# Side-chain changes in a minibinder against UPF0102 protein F2833_01725

The target was the UPF0102 protein F2833_01725 from Actinomycetota.

Target sequence: MQRKNKQQLGAFGEELVAEYLINESAEIIERNWRIREGEIDIVALQPTGTFAFVEVKTRSSLSFGHPFEAINRVKAQRMQRLALGWLATHGCLGCEYQIDVAAVLVAIDGSHTIEYRANLL

Starting minibinder sequence: MPFGPDHPLVRRFRRLVRRLPPAEQARVDEAAPGILDNPELWERLLIALEVALRVFEERAERAERRRR

The predicted pose of the binder on its target:
Amino acid sequence: MQRKNKQQLGAFGEELVAEYLINESAEIIERNWRIREGEIDIVALQPTGTFAFVEVKTRSSLSFGHPFEAINRVKAQRMQRLALGWLATHGCLGCEYQIDVAAVLVAIDGSHTIEYRANLL
Amino acid sequence: MPFGPDHPLVRRFRRLVRRLPPAEQARVDEAAPGILDNPELWERLLIALEVALRVFEERAERAERRRR
Repeated sequence: MQRKNKQQLGAFGEELVAEYLINESAEIIERNWRIREGEIDIVALQPTGTFAFVEVKTRSSLSFGHPFEAINRVKAQRMQRLALGWLATHGCLGCEYQIDVAAVLVAIDGSHTIEYRANLL
Repeated sequence: MPFGPDHPLVRRFRRLVRRLPPAEQARVDEAAPGILDNPELWERLLIALEVALRVFEERAERAERRRR
């Protein structure tokens, strides 16, 4: 029953980012929203009324590179497409939104760090 | 042709808007003057509508498969 593979690491990292966002007074609206075109990891509503569409990247070691690999413009534009679709299908077309990325590094002892970059576009 | 109510993209946009939930149609109608004057906003809204229609298509396909 214990998850000890990369799927478990990704789910753990996502949970940590959700807790981070809640501690920043955001509301978690949805997780793992999927269509054939792609996926949004977390949709959060900030206390300001802005929707944050968050991509979560989790690493267990710096040997795989830095905790936050470069998010290129193509990836950010794909996230924007999905975010606009989510807003439209949830009655929020025209609402304020931003595209965010969270990089999570989980250490061997179970401690973690989060680097959060807001408003990539 | 300059941006305006007769522009082909504006007409396509309007046809797509009619497929949104009524509350979202009302928001778009309220913002319509800004939309007509801002080509970047049009592009974003057309993308949003295109993806939303894909979402509805995928939901319909899943529902059809479950009935079989």

Every structure and effect reported here was predicted by computation rather than measured.

1. The short version for V17I+A52Y was worse predicted binding than the starting design. The changes added a methyl group in the binder's first helix and a large aromatic ring in its third. Neither design could be placed reliably on the target, so no contact explained the decline. The starting design remained the current lead.

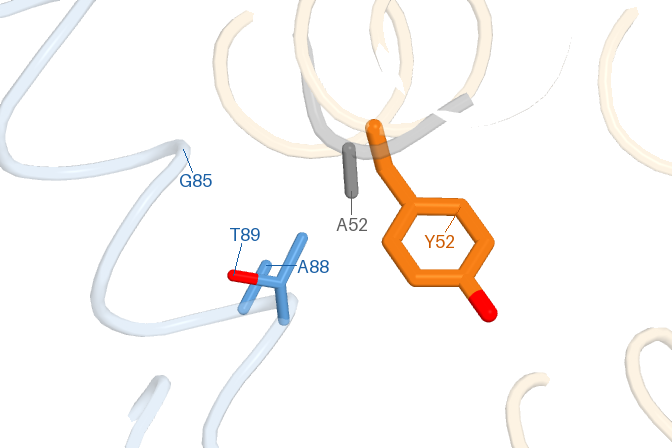
A52Y is shown with target G85, A88 and T89, with the old side chain in gray, the new one in orange and target residues in blue. Each close-up shows one of several predicted models, with close polar atoms joined by dashes; the description keeps to bonds found in a majority of the models.

2. When E50L was introduced, the predicted verdict for binding was impairment. A carboxylate in the binder's third helix gave way to a hydrophobic side chain. With no dependable model of the complex before or after, the effect could not be traced to the interface, and the change was dropped.

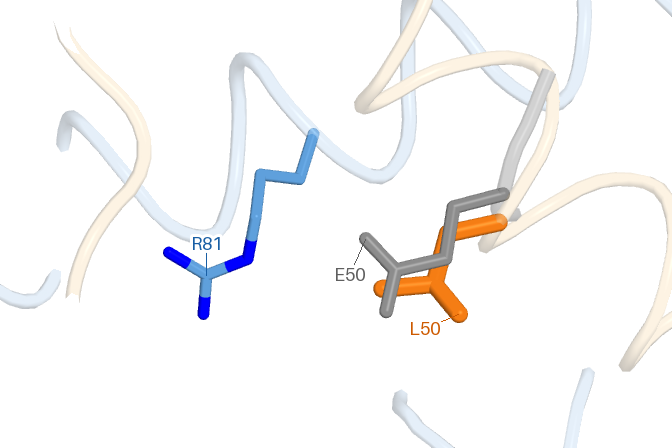
E50L is shown with target R81.

3. According to the structural model, R54Y decreased binding to the target. This mutant exchanged a flexible, positively charged side chain in the third helix for a neutral aromatic one. Its position on the target was also uncertain, leaving the cause unknown, and the current lead stood.

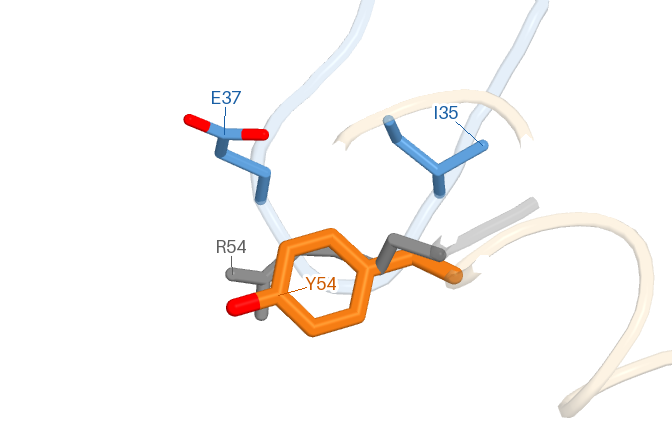
R54Y is shown with target I35 and E37.

4. For I47R+E61Q, the computed binding verdict was unfavorable. Both changes made the third helix more positive, one by replacing a hydrophobic residue with arginine and the other by neutralizing a glutamate. Again there were no trustworthy contacts to interpret, and neither change was kept.

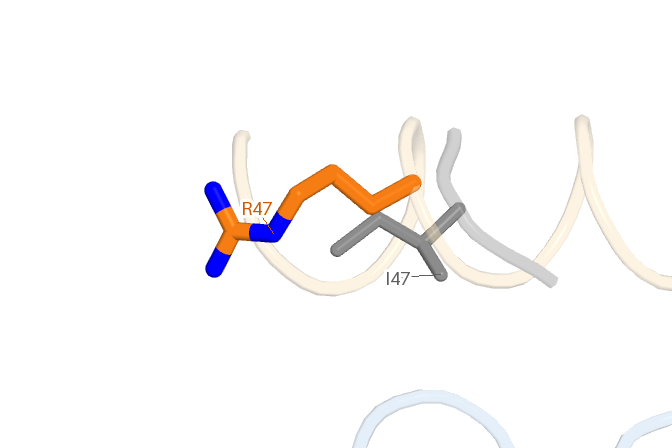
I47R is shown with the old binder laid onto the new pose, with no target residue near enough to draw.

5. The consequence of P33E+R44K for complex formation was a predicted gain. The binder now took up a defined position, with K44 in its third helix lying against L84 in a target helix. Lysine's methylene groups can offer a leucine a nonpolar surface while its charge stays in water. Binder E33, in the second helix, made no consistent target contact, although removing a proline might have altered that helix. The two effects could not be separated, and the double mutant became the current lead.

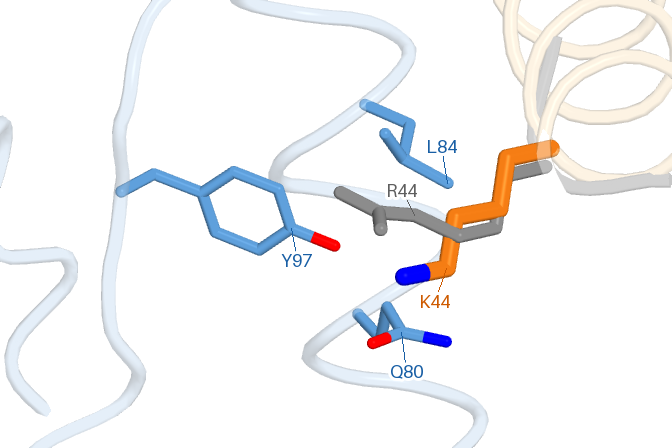
R44K is shown with target Q80, L84 and Y97.

6. In short, V28A+R54E was predicted to improve binding. In the second helix, V28 had rested against target L93, which the smaller alanine only grazed. In the third, R54 had formed a salt bridge with target loop residue E37 but also lay near the positive target R81. E54 instead hydrogen-bonded to the backbone of E37, while approaching that residue's negative charge. Relief from repulsion by R81 may have helped, but each arrangement had an electrostatic cost and neither change was tested alone. Both were carried forward.

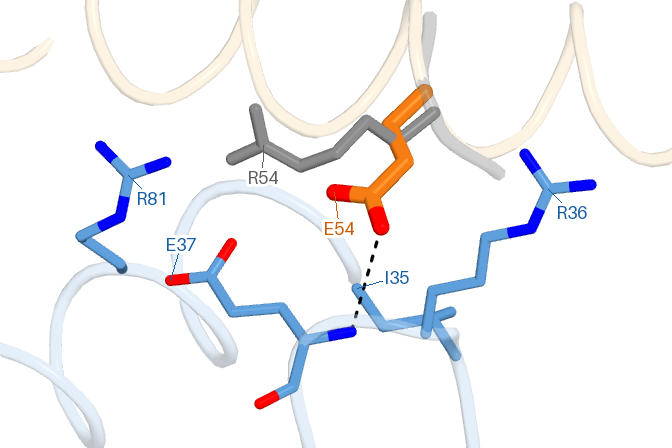
R54E is shown with target I35, R36, E37 and R81.

7. When K44L+A48E was introduced, the predicted verdict was severe impairment. Binder K44 and A48, a turn apart on the third helix, had both lain against target L84, and the mutant no longer had a reliable placement. A carboxylate pressed against leucine would be costly to strip of water, making A48E a plausible cause, though K44L may have contributed. The current lead was retained.

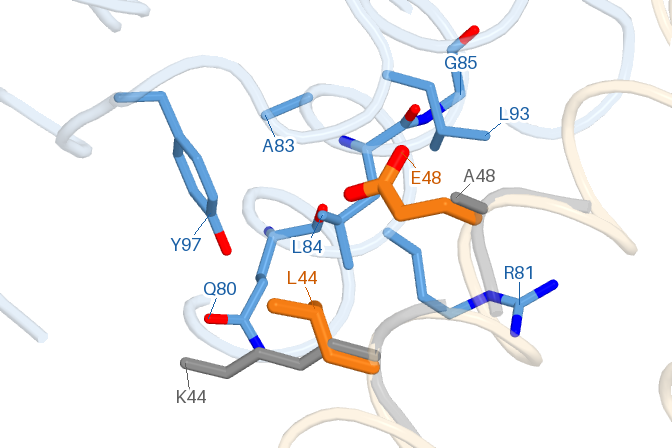
K44L+A48E is shown laid onto the earlier design's pose, with target residues including R81, L84, G85 and L93.

8. According to the model, E24R+R27M greatly decreased binding. In the second helix, E24 had only brushed target A88, whereas R24 hydrogen-bonded to the backbone of target T89. M27 kept arginine's contact with target G91 and added L93, and binder E58 gained a salt bridge with target R36. These apparently useful contacts did not explain the large loss, and both changes were discarded.

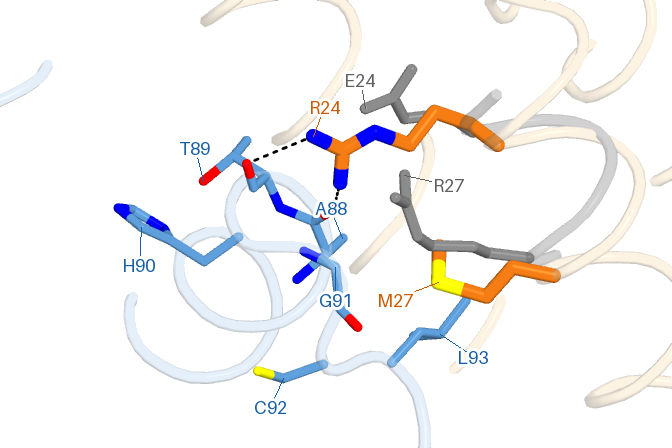
E24R+R27M is shown with target A88, T89, H90, G91, C92 and L93.

9. For K44A+E54I, the modelled binding verdict was unfavorable. A44 scarcely reached target L84, against which the lysine had packed. I54 lay against target R36 and E37, giving up both the glutamate's backbone hydrogen bond and its charge conflict with E37. Binder E58 gained a salt bridge with R36, but binder V55 lost contact with target I35. Thinner hydrophobic packing or the missing hydrogen bond could have accounted for the decline, and the current lead stayed in place.

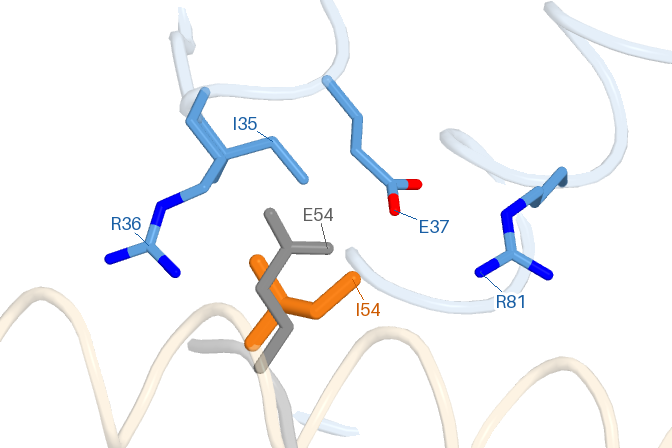
E54I is shown with target I35, R36, E37 and R81.

10. The consequence of E24I+L53V for complex formation was a computed gain. I24 settled against T89 in the target helix, where glutamate had only skimmed the neighboring A88, while binder A31 lost its contact with target L93. Position 53, in the third helix, had no consistent target contact as either leucine or valine, so any effect there was presumably indirect. This comparison alone could credit neither change. The mutant became the current lead.

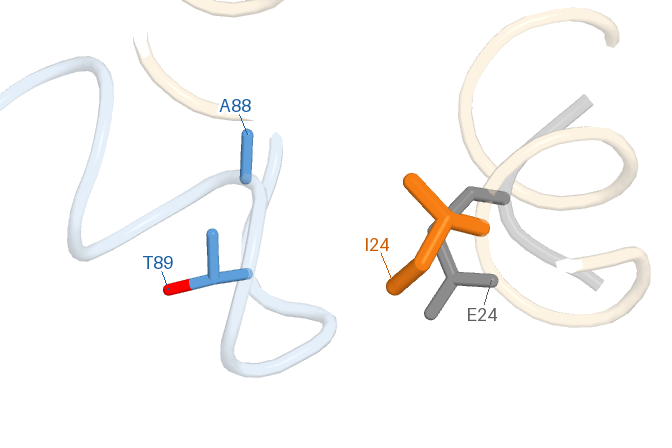
E24I is shown with target A88 and T89.

11. The short version for I47L was much worse predicted binding. Both isomers met target R81 and L84 from the third helix, but with leucine present, binder K44 lost its own contact with L84. Isoleucine branches one carbon closer to the backbone, and that shape may have let both binder residues fit around L84. Hydrophobicity alone appeared insufficient, and I47 was kept.

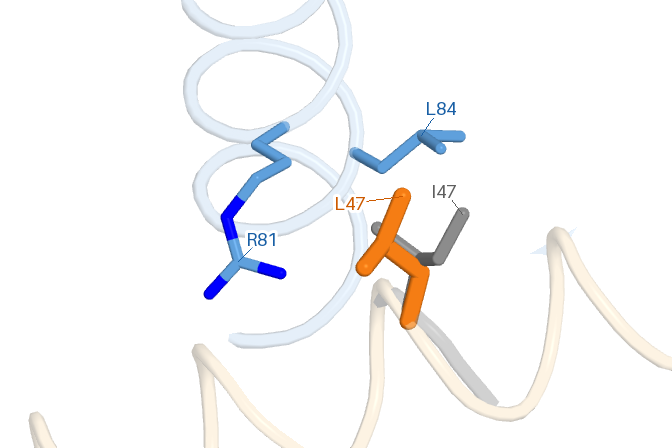
I47L is shown with target R81 and L84.

12. With V55Y introduced, the expected verdict for binding was essentially no change. Tyrosine at this third-helix position met the same target residues as valine, namely W33 and I35 on a strand and T89 on a helix. Binder A31 also regained contact with target L93. The site seemed to have room for a ring without rewarding it, so the current lead kept its valine.

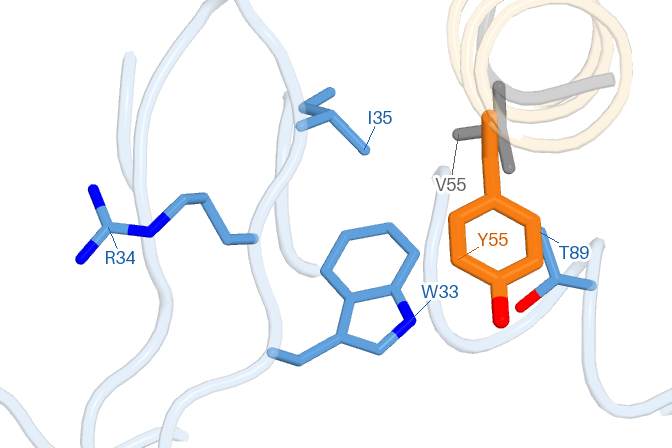
V55Y is shown with target W33, R34, I35 and T89.

13. According to the structural model, R27S+A48L sharply decreased binding. Binder R27 had made only glancing contact with target G91 and L93, while A48 had sat against target L84. The mutant could not be positioned reliably and was set aside. Leucine carries no charge, so this second setback involving position 48 suggested a lack of space, although the serine's part remained unknown.

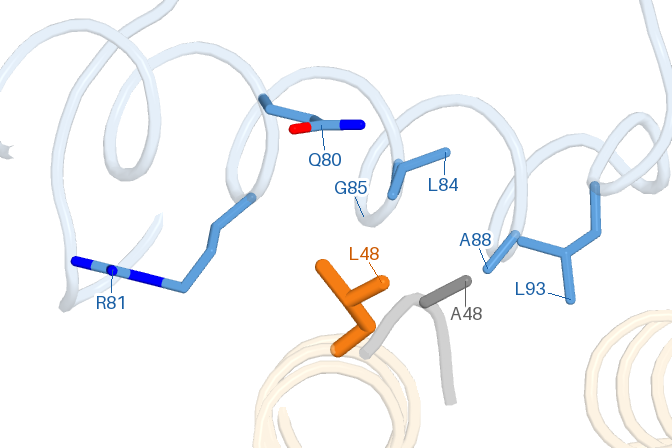
A48L is shown with target residues including L84, G85, A88 and L93.

14. For I24E, the predicted binding verdict was about neutral. Restoring the original glutamate exchanged packing against target T89 for a light touch on A88. Binder A31 regained target L93, while binder E58 lost its packing and E61 its salt bridge with target R36. Because V53 was still present, the result suggested that the gain in mutant 10 owed more to L53V, perhaps through the binder's own helix packing. The current lead kept I24.

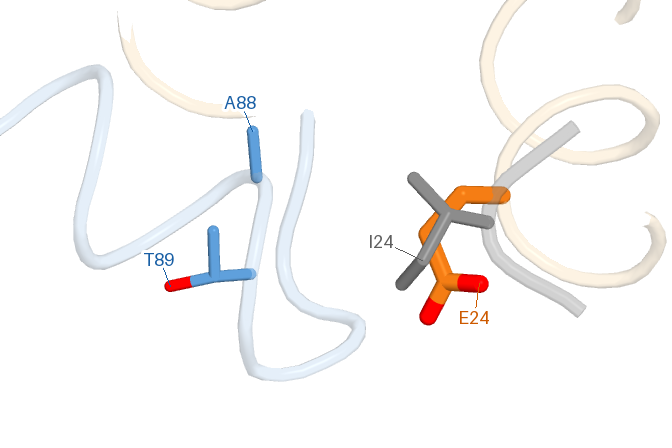
I24E is shown with target A88 and T89.

15. The consequence of A48D+E58V for complex formation was a large predicted loss. D48 still touched target L84 and added a hydrogen bond to the backbone of target G94, but the binder shifted. Its K44 lost L84, its I47 lost both R81 and L84, and V58 lacked the glutamate's contact with target R36. Second-helix residues 24, 27 and 31 gained contacts with target A88, T89 and L93, respectively, apparently without compensating. Aspartate may have pushed the third helix out of place, though E58V could also have mattered. Neither change was kept.

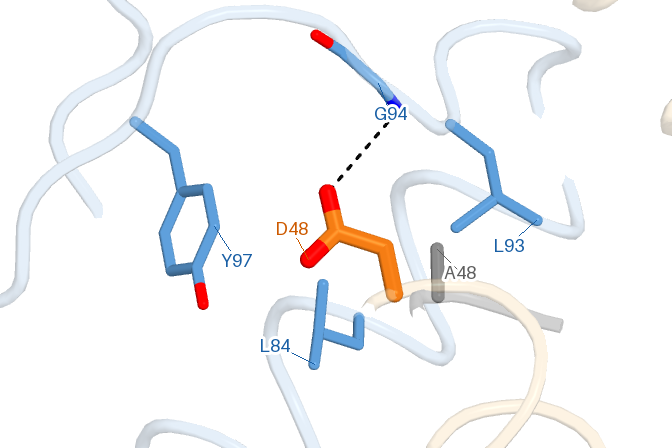
A48D is shown with the old binder laid onto the new pose, alongside target L84, L93, G94 and Y97.

16. In brief, R27N was predicted to strengthen binding. Arginine had only brushed G91 and L93 in the target loop. Asparagine packed against both and hydrogen-bonded to the backbone of target C92 and L93. Its short side chain ends in an amide that can both donate and accept hydrogen bonds, which probably suited the loop's exposed peptide groups. The gain belonged to this single change, which entered the current lead.

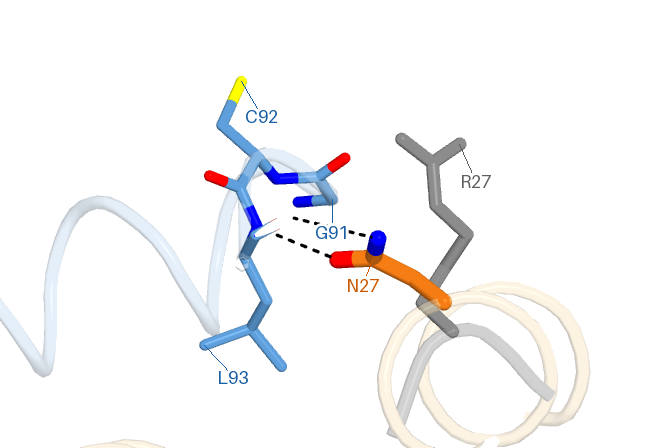
R27N is shown with target G91, C92 and L93.

17. When I24K+R59Y was introduced, the computed verdict was severe impairment. In the current lead, I24 had lightly touched target A88, T89 and G91, whereas K24 lay against T89, H90 and G91. In the third helix, R59 had grazed target W33 and T89, and Y59 grazed only W33. The contacts did not explain so large a loss. Together with mutant 8, the result hinted that positive charge suited position 24 poorly, but both mutants carried a second change. The current lead stood.

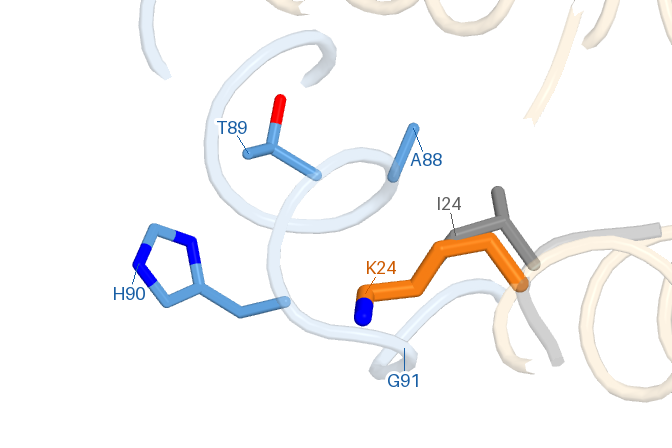
I24K is shown with target A88, T89, H90 and G91.

18. According to the model, A48I+A52L greatly decreased binding. The two alanines, on successive turns of the third helix, had rested against target L84 and A88, respectively. With both enlarged, no dependable complex emerged. Small side chains let helices approach closely, and the added bulk probably held them apart, although the share of each change was unresolved. Both alanines were retained.

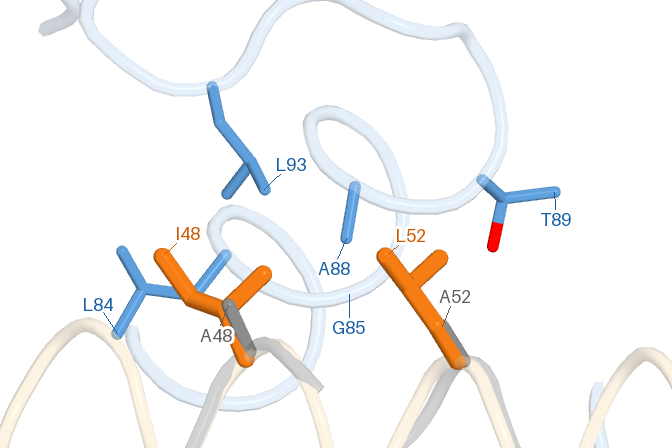
A48I+A52L is shown laid onto the earlier design's pose, with target L84, G85, A88, T89 and L93.

19. For K44W+F56Q, the predicted binding verdict was unfavorable. W44 preserved the contact with target L84 and also reached Q80. Further along the third helix, F56 had lain against target T89, whereas Q56 found no lasting partner. Binder E58 gained packing against target I35 and a hydrogen bond to the backbone of R36. Losing the phenyl ring may have outweighed these additions, or tryptophan may have fitted poorly. Neither change was adopted.

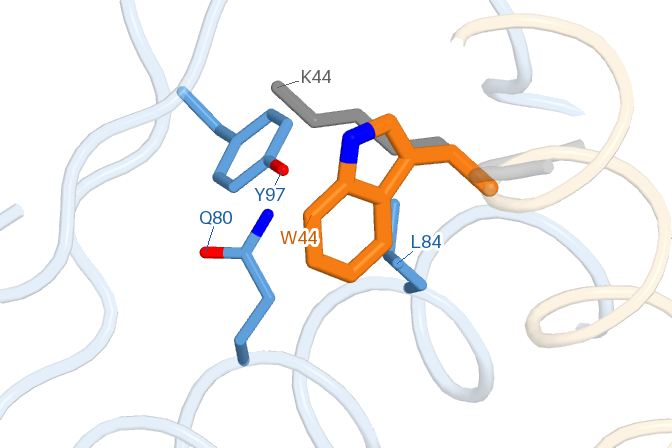
K44W is shown with target Q80, L84 and Y97.

The best design overall was mutant 16, which carried E24I+R27N+V28A+P33E+R44K+L53V+R54E. It was predicted to bind far better than the starting design, and its interface was modelled with confidence.

Final sequence: MPFGPDHPLVRRFRRLVRRLPPAIQANADEAAEGILDNPELWEKLLIALEVAVEVFEERAERAERRRR

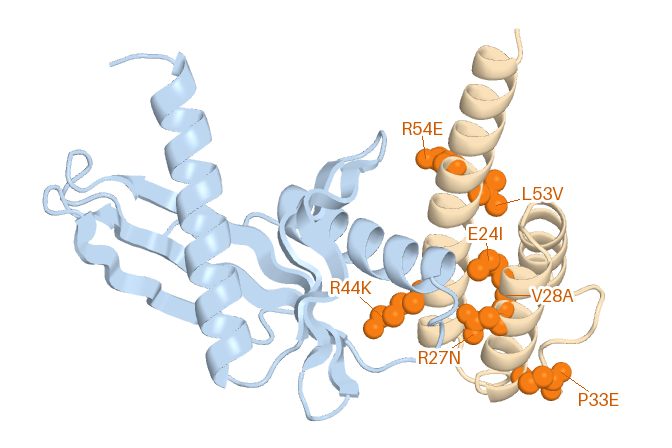
The whole final complex is shown with the target in pale blue, the binder in pale orange and the side chains that differ from the start as orange spheres.

For this target, the predictions favored a binder whose third helix lay closely along the target helix from R81 to T89. Binder K44, I47 and A48 gathered around target L84, while V51 met target R81 and G85, A52 met A88, and F56 met T89. The preferred pattern was alanine at 48 and 52, flanked by lysine at 44, isoleucine specifically over leucine at 47, and probably an aromatic ring at 56. Binder position 55, facing target W33 and I35, accepted valine or tyrosine.

At the target's loops, the predictions favored well-placed polar groups. The clearest case was asparagine at binder position 27, bonded to the backbone of target C92 and L93, with binder L45 also packing against L93. At the other loop, binder E58 paired with target R36. Glutamate at binder position 54 was part of a predicted improvement, although in the final complex it showed only its charge conflict with target E37.

The predictions argued most consistently against enlarging binder A48, since every mutant with a bulkier or charged residue there fared far worse, albeit always alongside another change. More tentatively, they disfavored bulk at 52 and positive charge at 24. Added contacts alone were a poor guide to predicted binding, and every mutant that weakened the packing around target L84 fell behind.